# Design review: a nanobody against NADH dehydrogenase subunit E

Target, from Alphaproteobacteria (possibly a single domain of the protein): MRFIVIAITGLSLMAAPAMAKPPLREVAVIDDALLDLGIADRIRKTCPTISARMLKAVSYVWDLKAQARALGYSEAEIEAYVDSEAEKDRMRARGRAFFKAKGVDTSDPQSYCALGRAEIQKSSRIGSLLKAK

Starting nanobody: QLQLVESGGGLVQAGGSLRLSCTASGFTGTMGWFRQGPGKEREFVASINLFGGNTYYADSVKGRFTISRDNAKNTLYLQMNSLKSEDTAVYYCAARVFPSGGYSYRESAYDYWGKGTRVTVSS

Predicted structure:
């Protein structure tokens, strides 16, 4: 994190830490990375002409876990964030908003293919996890 | 090429116990056990997330089976107690890489599958 807020409260020797550790859903670098992974997963499962780069996806998941650990989150905190039903529901809603904003027709797998090819072409983070067949 | 290799299957009397193992050749996220009995469709048994805090069980095995994993050994386990003849099946290890919105009880949530290990429960 690049921003540090230092609160100085008089002569307290217990100066508050510069920042409280927010829940992982509020850590944009992590939450956005998890979203992009979920978007790639939906595209590869829905579009028959796009596959996942599985070794790259494995590395991506590993790096995301390592990044959360480096930010001071425990394995238990990461687990609760990734696997709770409330967090999964929220992430699914974020994914639906992304697809709607991109004009994906959820009744037409080919619209997922068009999106996936566009992401691959522009070398987005989502696209980097995908491969056209 | 993630490989999943099941072991520990065999013949056991009803009421007995077995422990299945599944060794993965690399990193996995959520892992699960499925089974296919004679003349039946493959069905969900149990799943466990990456860190082991969330487990899910089919109603037919709750209280009798325990799923666990040892990430240092890349190994998934299924402890099967109080076995019944209807537990006779080929048991398959499954793994997924992507953390997704898909439910762990669905086969479509999993990217890799083992060849299975046979469990026979005699009455």
């Amino acid at each position: 994190m690049r921003f540090i807020v230092i609160a100085i409260t008089g002569l307290s020797l217990m100066a508050a830490p510069a920042m409280a550790k927010p829940p992982l859903r509020e850590v944009a670098v992590i939450d956005d990375a998890l979203l992009d992974l979920g978007i790639a997963d939906r595209i590869r499962k829905t579009c028959p002409t796009i596959s996942a780069r599985m070794l790259k996806a494995v590395s991506y998941v590993w790096d995301l876990k390592a990044q959360a650990r480096a930010l001071g989150y425990s394995e238990a905190e990461i687990e609760a964030y990734v696997d709770s039903e409330a967090e999964k529901d929220r992430m699914r809603a974020r994914g639906r908003a992304f697809f709607k904003a991109k004009g994906v027709d959820t009744s037409d797998p080919q619209s997922y293919c068009a999106l996936g090819r566009a992401e691959i072409q522009k070398s987005s983070r989502i696209g980097s996890l995908l491969k056209a067949k | 090429q993630l490989q999943l290799v099941e072991s520990g299957g065999g013949l056991v009397q009803a009421g007995g116990s077995l422990r299945l193992s599944c060794t993965a050749s690399g990193f996995t996220g959520t892992m699960g056990w499925f089974r296919q009995g004679p003349g039946k469709e493959r069905e969900f048994v149990a799943s466990i997330n990456l860190f082991g805090g969330n487990t899910y069980y089919a109603d037919s095995v709750k209280g009798r089976f325990t799923i666990s994993r040892d990430n240092a050994k890349n190994t998934l386990y299924l402890q099967m107690n109080s076995l019944k003849s209807e537990d006779t099946a080929v048991y398959y290890c499954a793994a997924r890489v992507f953390p997704s919105g898909g439910y762990s009880y669905r086969e479509s949530a999993y990217d890799y599958w083992g060849k299975g290990t046979r469990v026979t429960v005699s009455s």

The site is mostly helical. Binder V97, F98 and P99 cover a hydrophobic patch formed by target L37, M54, A57, V58 and V61, with binder D111 pairing with target R44 alongside. Binder N49, F51 and G53 meet an acidic stretch made of target E75, E79 and D83.

Numbering is sequential along each chain, not an antibody scheme, and all mutations are in the binder. Nothing was measured in the lab: the structures are predicted, and each effect is judged from the computed interface.

## Step 1: G52D and V97T

G52 only grazes target E79, while V97 rests against target M54, A57 and V58. The pair scores far below the starting design, which remains the baseline. The variant cannot be placed reliably. An acid near target E79 and a hydroxyl on the hydrophobic patch are both plausible causes.

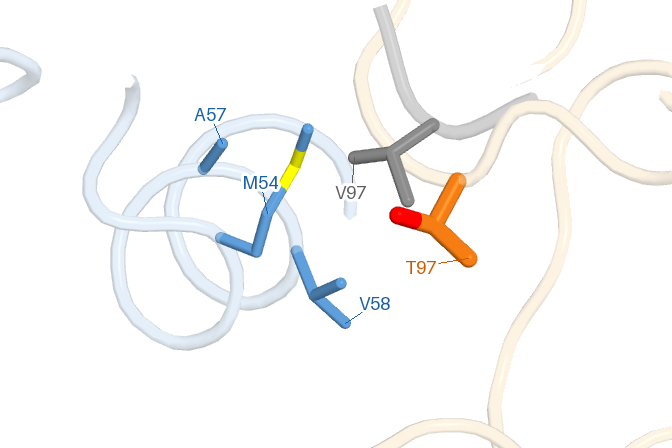
V97T, overlaid on the earlier pose beside target M54, A57 and V58, with the old side chain gray, the new one orange and target residues blue. Throughout, dashed lines are the polar contacts of just the one model drawn; the discussion ignores those that don't recur across predictions.

## Step 2: T28L and N54R

T28 has no consistent partner, and N54 lightly brushes target E79, D83 and S84. The modelled interaction gets stronger, and both mutations enter the baseline. R54 lies against target E79, forming a salt bridge and a backbone hydrogen bond, while L28 finds no steady contact. Binder F51 also reaches target V82. The new charge pair is the likelier contributor, though it is not tested alone.

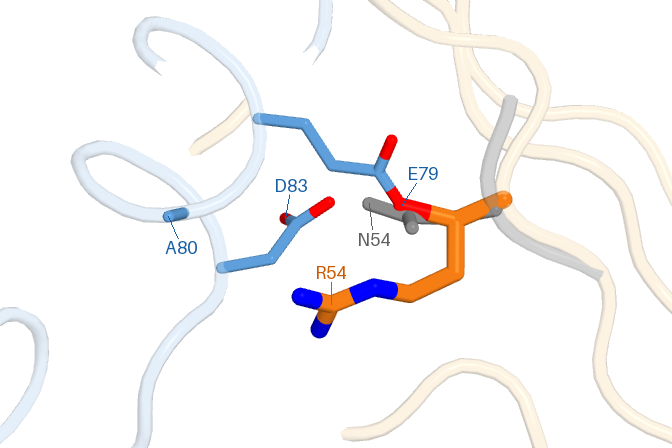
N54R near target E79, A80 and D83, with the old binder overlaid on the new pose.

## Step 3: Y103K and D111A

Y103 skims target E85; D111 forms a salt bridge with target R44 and touches target M54. The change is predicted to be very harmful and is dropped. No dependable pose emerges. Alanine cannot keep the salt bridge, which may explain the loss, although K103 could share the blame.

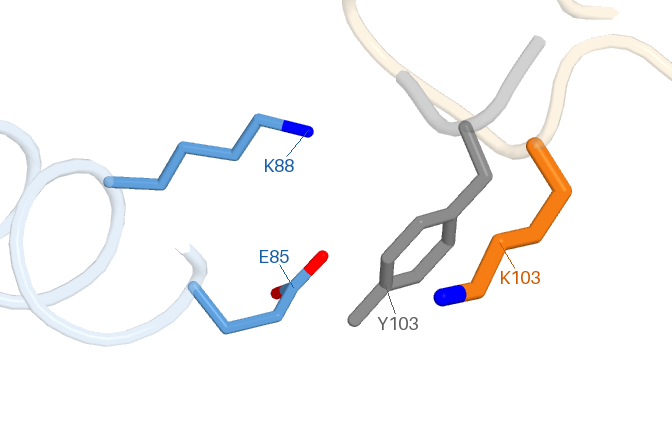
Y103K beside target E85 and K88.

## Step 4: F27W and D111W

F27 leans on target W62, and D111 holds target R44 and M54. This variant scores far below the baseline and is set aside. Its placement is uncertain. Tryptophan at 111 removes the charge facing target R44, and either large ring may be hard to accommodate.

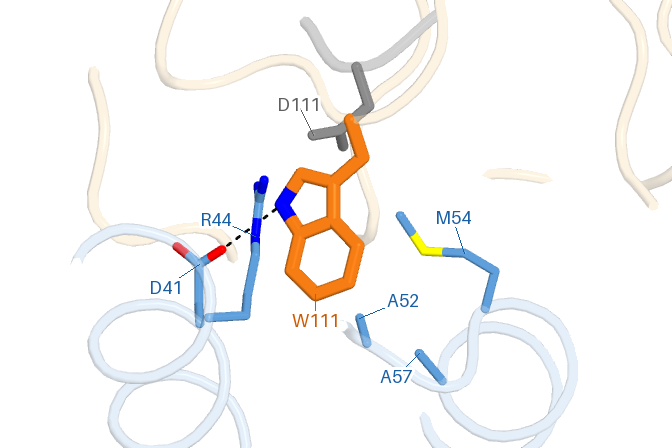
D111W with target D41, R44, A52, M54 and A57.

## Step 5: N49D, L50F and F98T

N49 hydrogen-bonds to target E79 and D83, L50 touches target W62, and F98 nestles among target L37, D41, R44, A52, M54 and A57. The modelled interaction gets much weaker, so the baseline stands. With no trustworthy pose, the reasons are inferred: threonine fills little of the ring's space, and D49 would face two acids.

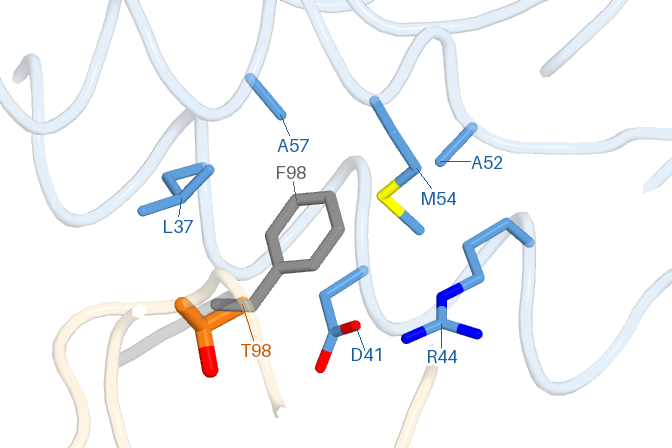
F98T among target L37, D41, R44, A52, M54 and A57.

## Step 6: L28S and F51R

L28 makes no lasting contact, whereas F51 lies against target K65, I78, E79 and V82. The pair is predicted to be helpful and is carried forward. S28 touches target W62 and makes a backbone hydrogen bond with target K65. R51 lies along target E75, A76 and E79, with a backbone hydrogen bond to the last.

Binder G26 gains a backbone hydrogen bond to target W62 as binder F27 and L50 leave that ring, and binder L2 meets target L55 and V58. A small residue at 28 may let this loop settle closer, and arginine suits its acidic surroundings, but their shares cannot be separated.

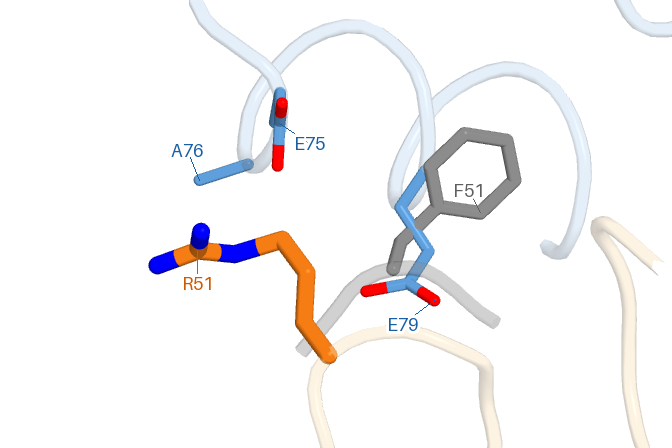
F51R near target E75, A76 and E79, with the old binder overlaid on the new pose.

## Step 7: R51G and Y110L

R51 contacts target E75, A76 and E79; Y110 has no regular partner. The result scores far below the baseline and is discarded. G51 makes a backbone hydrogen bond to target D83 instead, and L110 stays unengaged. Binder N49 and L50 lose their hydrogen bonds to target E79, suggesting that the loop shifts without a side chain at 51.

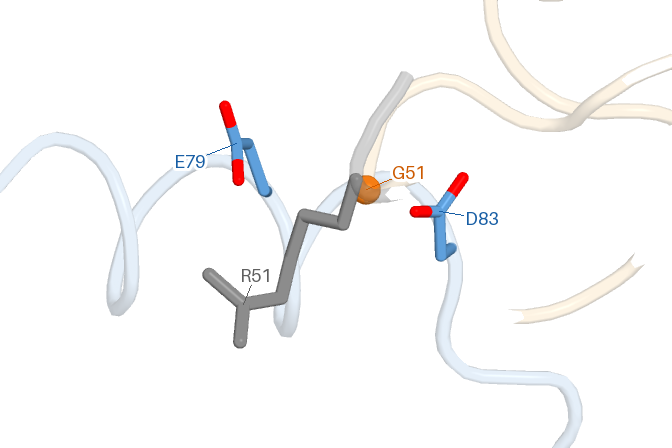
R51G near target E79 and D83, with the old binder overlaid on the new pose.

## Step 8: F98H and Y112F

F98 occupies the pocket between target L37 and M54, and Y112 also touches target M54. Together the mutations are predicted to be very harmful, and neither is kept. F112 preserves its contact, but H98 retains only target L37 and D41. Binder V97 also loses target M54. The smaller, more polar histidine probably suits this pocket poorly.

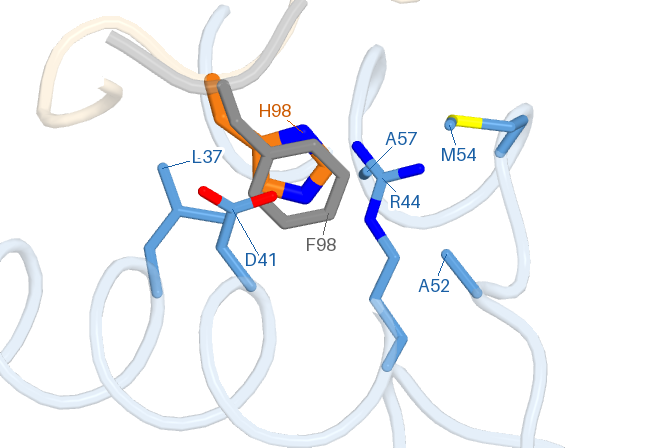
F98H among target L37, D41, R44, A52, M54 and A57.

## Step 9: S28Y and R51F

S28 engages target W62 and K65, while R51 runs along target E75, A76 and E79. The modelled interaction gets weaker, leaving the baseline unchanged. F51 sits against target K65, E75, I78 and E79, but Y28 hardly reaches target W62, and binder G26 loses its bond to that residue. Tyrosine's bulk may hold the loop away from the helix.

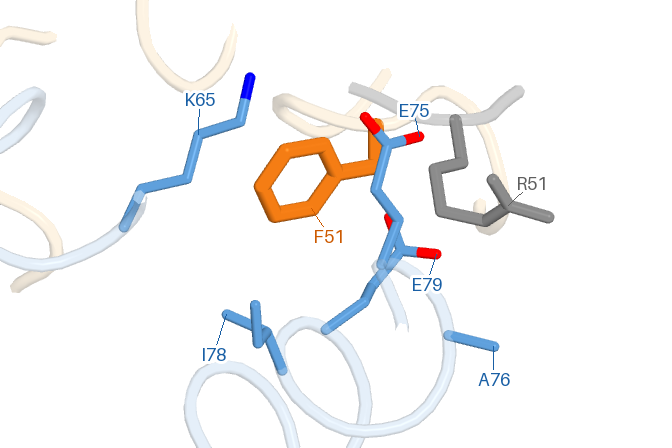
R51F with target K65, E75, A76, I78 and E79.

## Step 10: F98T and Y105G

F98 sits in its pocket beside target L37 and M54; Y105 has no stable target contact. The variant scores far below the baseline and is not retained. It has no convincing pose. Losing the pocket ring is the simplest explanation, though glycine at 105 could also loosen the loop.

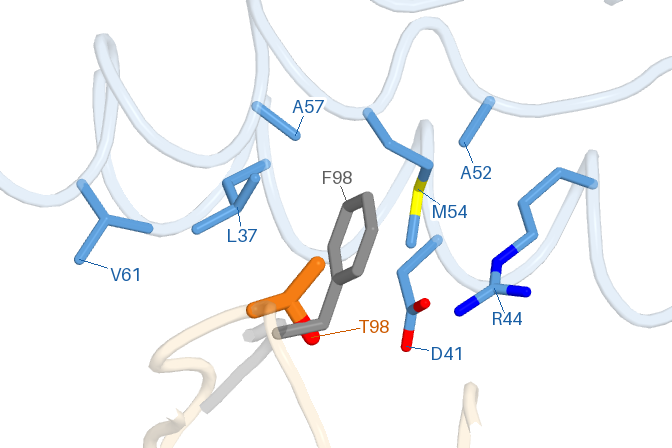
F98T with target L37, D41, R44, A52, M54, A57 and V61.

## Step 11: G26V and P99V

G26 has a backbone hydrogen bond with target W62, and P99 touches target L37 and V82. The pair is predicted to be harmful, so the baseline holds. V26 trades that bond for contact with target V58, while V99 keeps target V82 but loses target L37. Glycine and proline may each support a backbone shape that valine favors less.

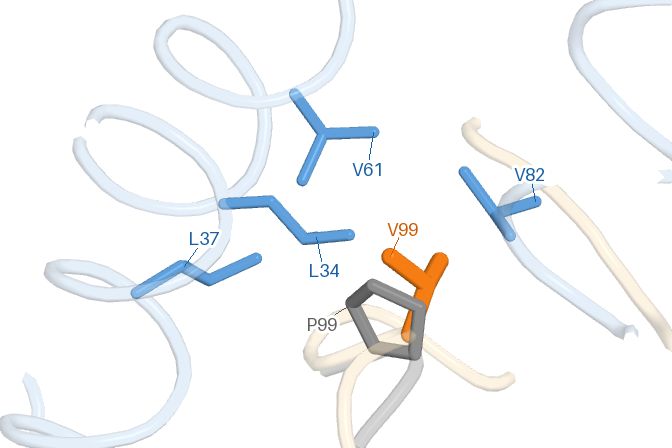
P99V beside target L34, L37, V61 and V82.

## Step 12: G26N and G29Y

G26 bonds to target W62, and G29 just brushes target K65. The modelled interaction gets much weaker, and both glycines stay. N26 loses the bond and only grazes target V58. Y29 reaches target V82, but binder S28 loses its bond to target K65. Larger side chains may disturb this loop's close fit.

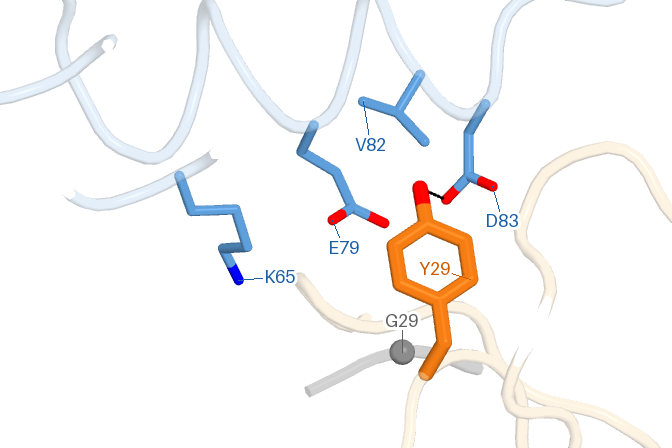
G29Y with target K65, E79, V82 and D83.

## Step 13: R51I, F98T and Y103P

R51 lies on the acidic stretch, F98 fills its pocket, and Y103 now rests on target E85. The combination scores far below the baseline and is dropped. Its contacts cannot be assigned reliably. The result fits the earlier losses involving F98T, although the other mutations also replace contacting residues.

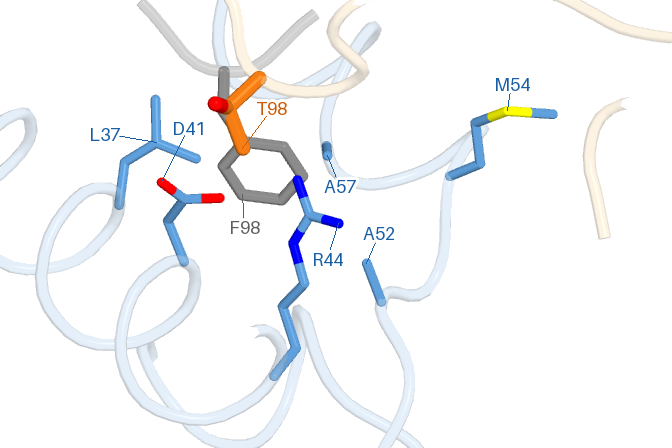
F98T surrounded by target L37, D41, R44, A52, M54 and A57.

## Step 14: R51L, V97E and D111M

R51 meets target E75, A76 and E79, V97 covers the hydrophobic patch, and D111 pairs with target R44. These mutations are predicted to be very harmful and go no further. No clear pose results. Placing a charge on the patch and removing the salt bridge are both likely costs.

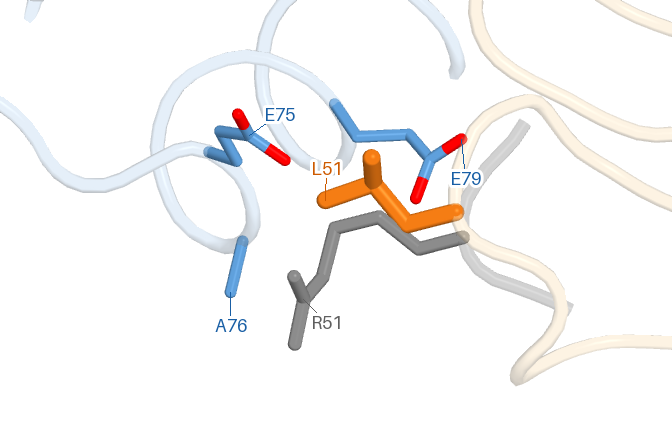
R51L, overlaid on the earlier pose beside target E75, A76 and E79.

## Step 15: F98L, P99Q and S108Y

F98 fills the pocket, P99 contacts target L37 and V82, and S108 scarcely reaches target K45. The modelled interaction gets much weaker, and the baseline is retained. The binder's position is unresolved. Leucine may not replace a flat ring adequately, and glutamine brings polarity to a nonpolar contact.

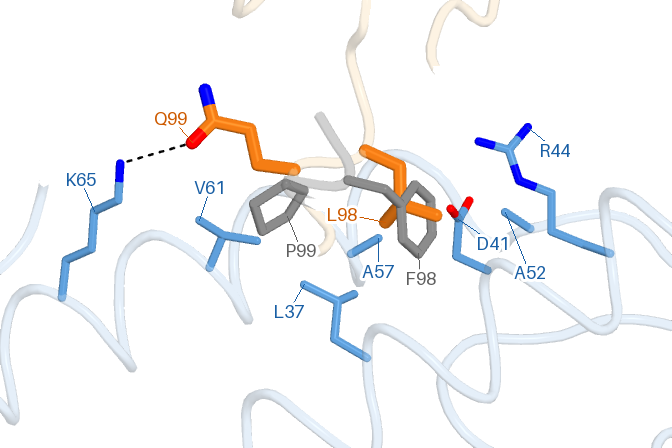
F98L and P99Q with target L37, D41, R44, A52, A57, V61 and K65.

## Step 16: N49S, R51F and G53N

N49 hydrogen-bonds to target E79, R51 contacts target E75, A76 and E79, and G53 has no steady partner. The variant scores above the baseline and replaces it. S49 and F51 preserve the hydrogen bonds to target E79. N53 adds side-chain and backbone bonds to that glutamate and touches target A76, while binder S28 gains a bond to the backbone of target V58. The richer network around target E79 may explain the gain, but no mutation is isolated.

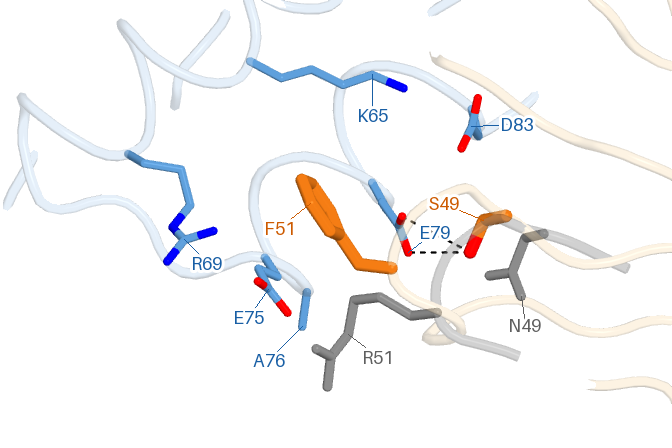
R51F and N49S with target K65, R69, E75, A76, E79 and D83.

## The resulting design

The design from step 16 is the best overall and scores far above the start. It carries T28S, N49S, G53N and N54R, with position 51 back to phenylalanine. R54 now rests against target E79, D83 and S84 without its earlier salt bridge.

Final nanobody: QLQLVESGGGLVQAGGSLRLSCTASGFSGTMGWFRQGPGKEREFVASISLFGNRTYYADSVKGRFTISRDNAKNTLYLQMNSLKSEDTAVYYCAARVFPSGGYSYRESAYDYWGKGTRVTVSS

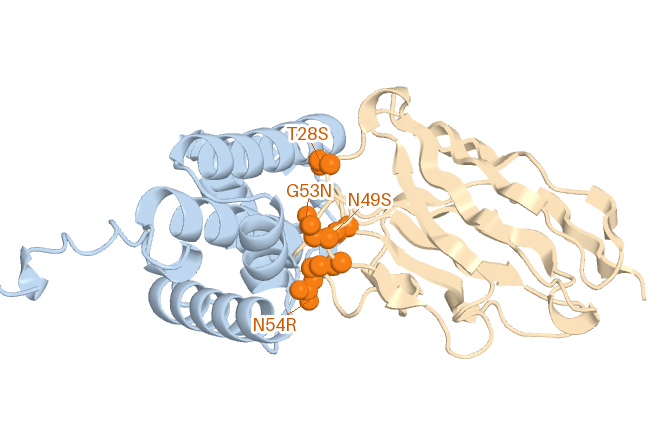
The whole final complex, with the target pale blue, the binder pale orange and side chains that differ from the start as orange spheres.

## What this target wants

At the hydrophobic patch, the predictions favor binder V97, F98 and P99, with D111 alongside to pair with target R44. Every variant replacing V97, F98 or D111 scores far below its baseline, although each also carries other mutations.

Around target E79, they favor hydrogen-bonding side chains at binder 49 and 53, arginine at 54, and a large residue at 51, where both phenylalanine and arginine appear in improved designs. Near target V58, W62 and K65, they favor small binder residues: G26, S28 and G29.

The changes to avoid, on this computed evidence, are polar or smaller side chains at binder 97 and 98, loss of the acid at 111, new acids facing target E79, glycine at 51, and added bulk at 26, 28 or 29.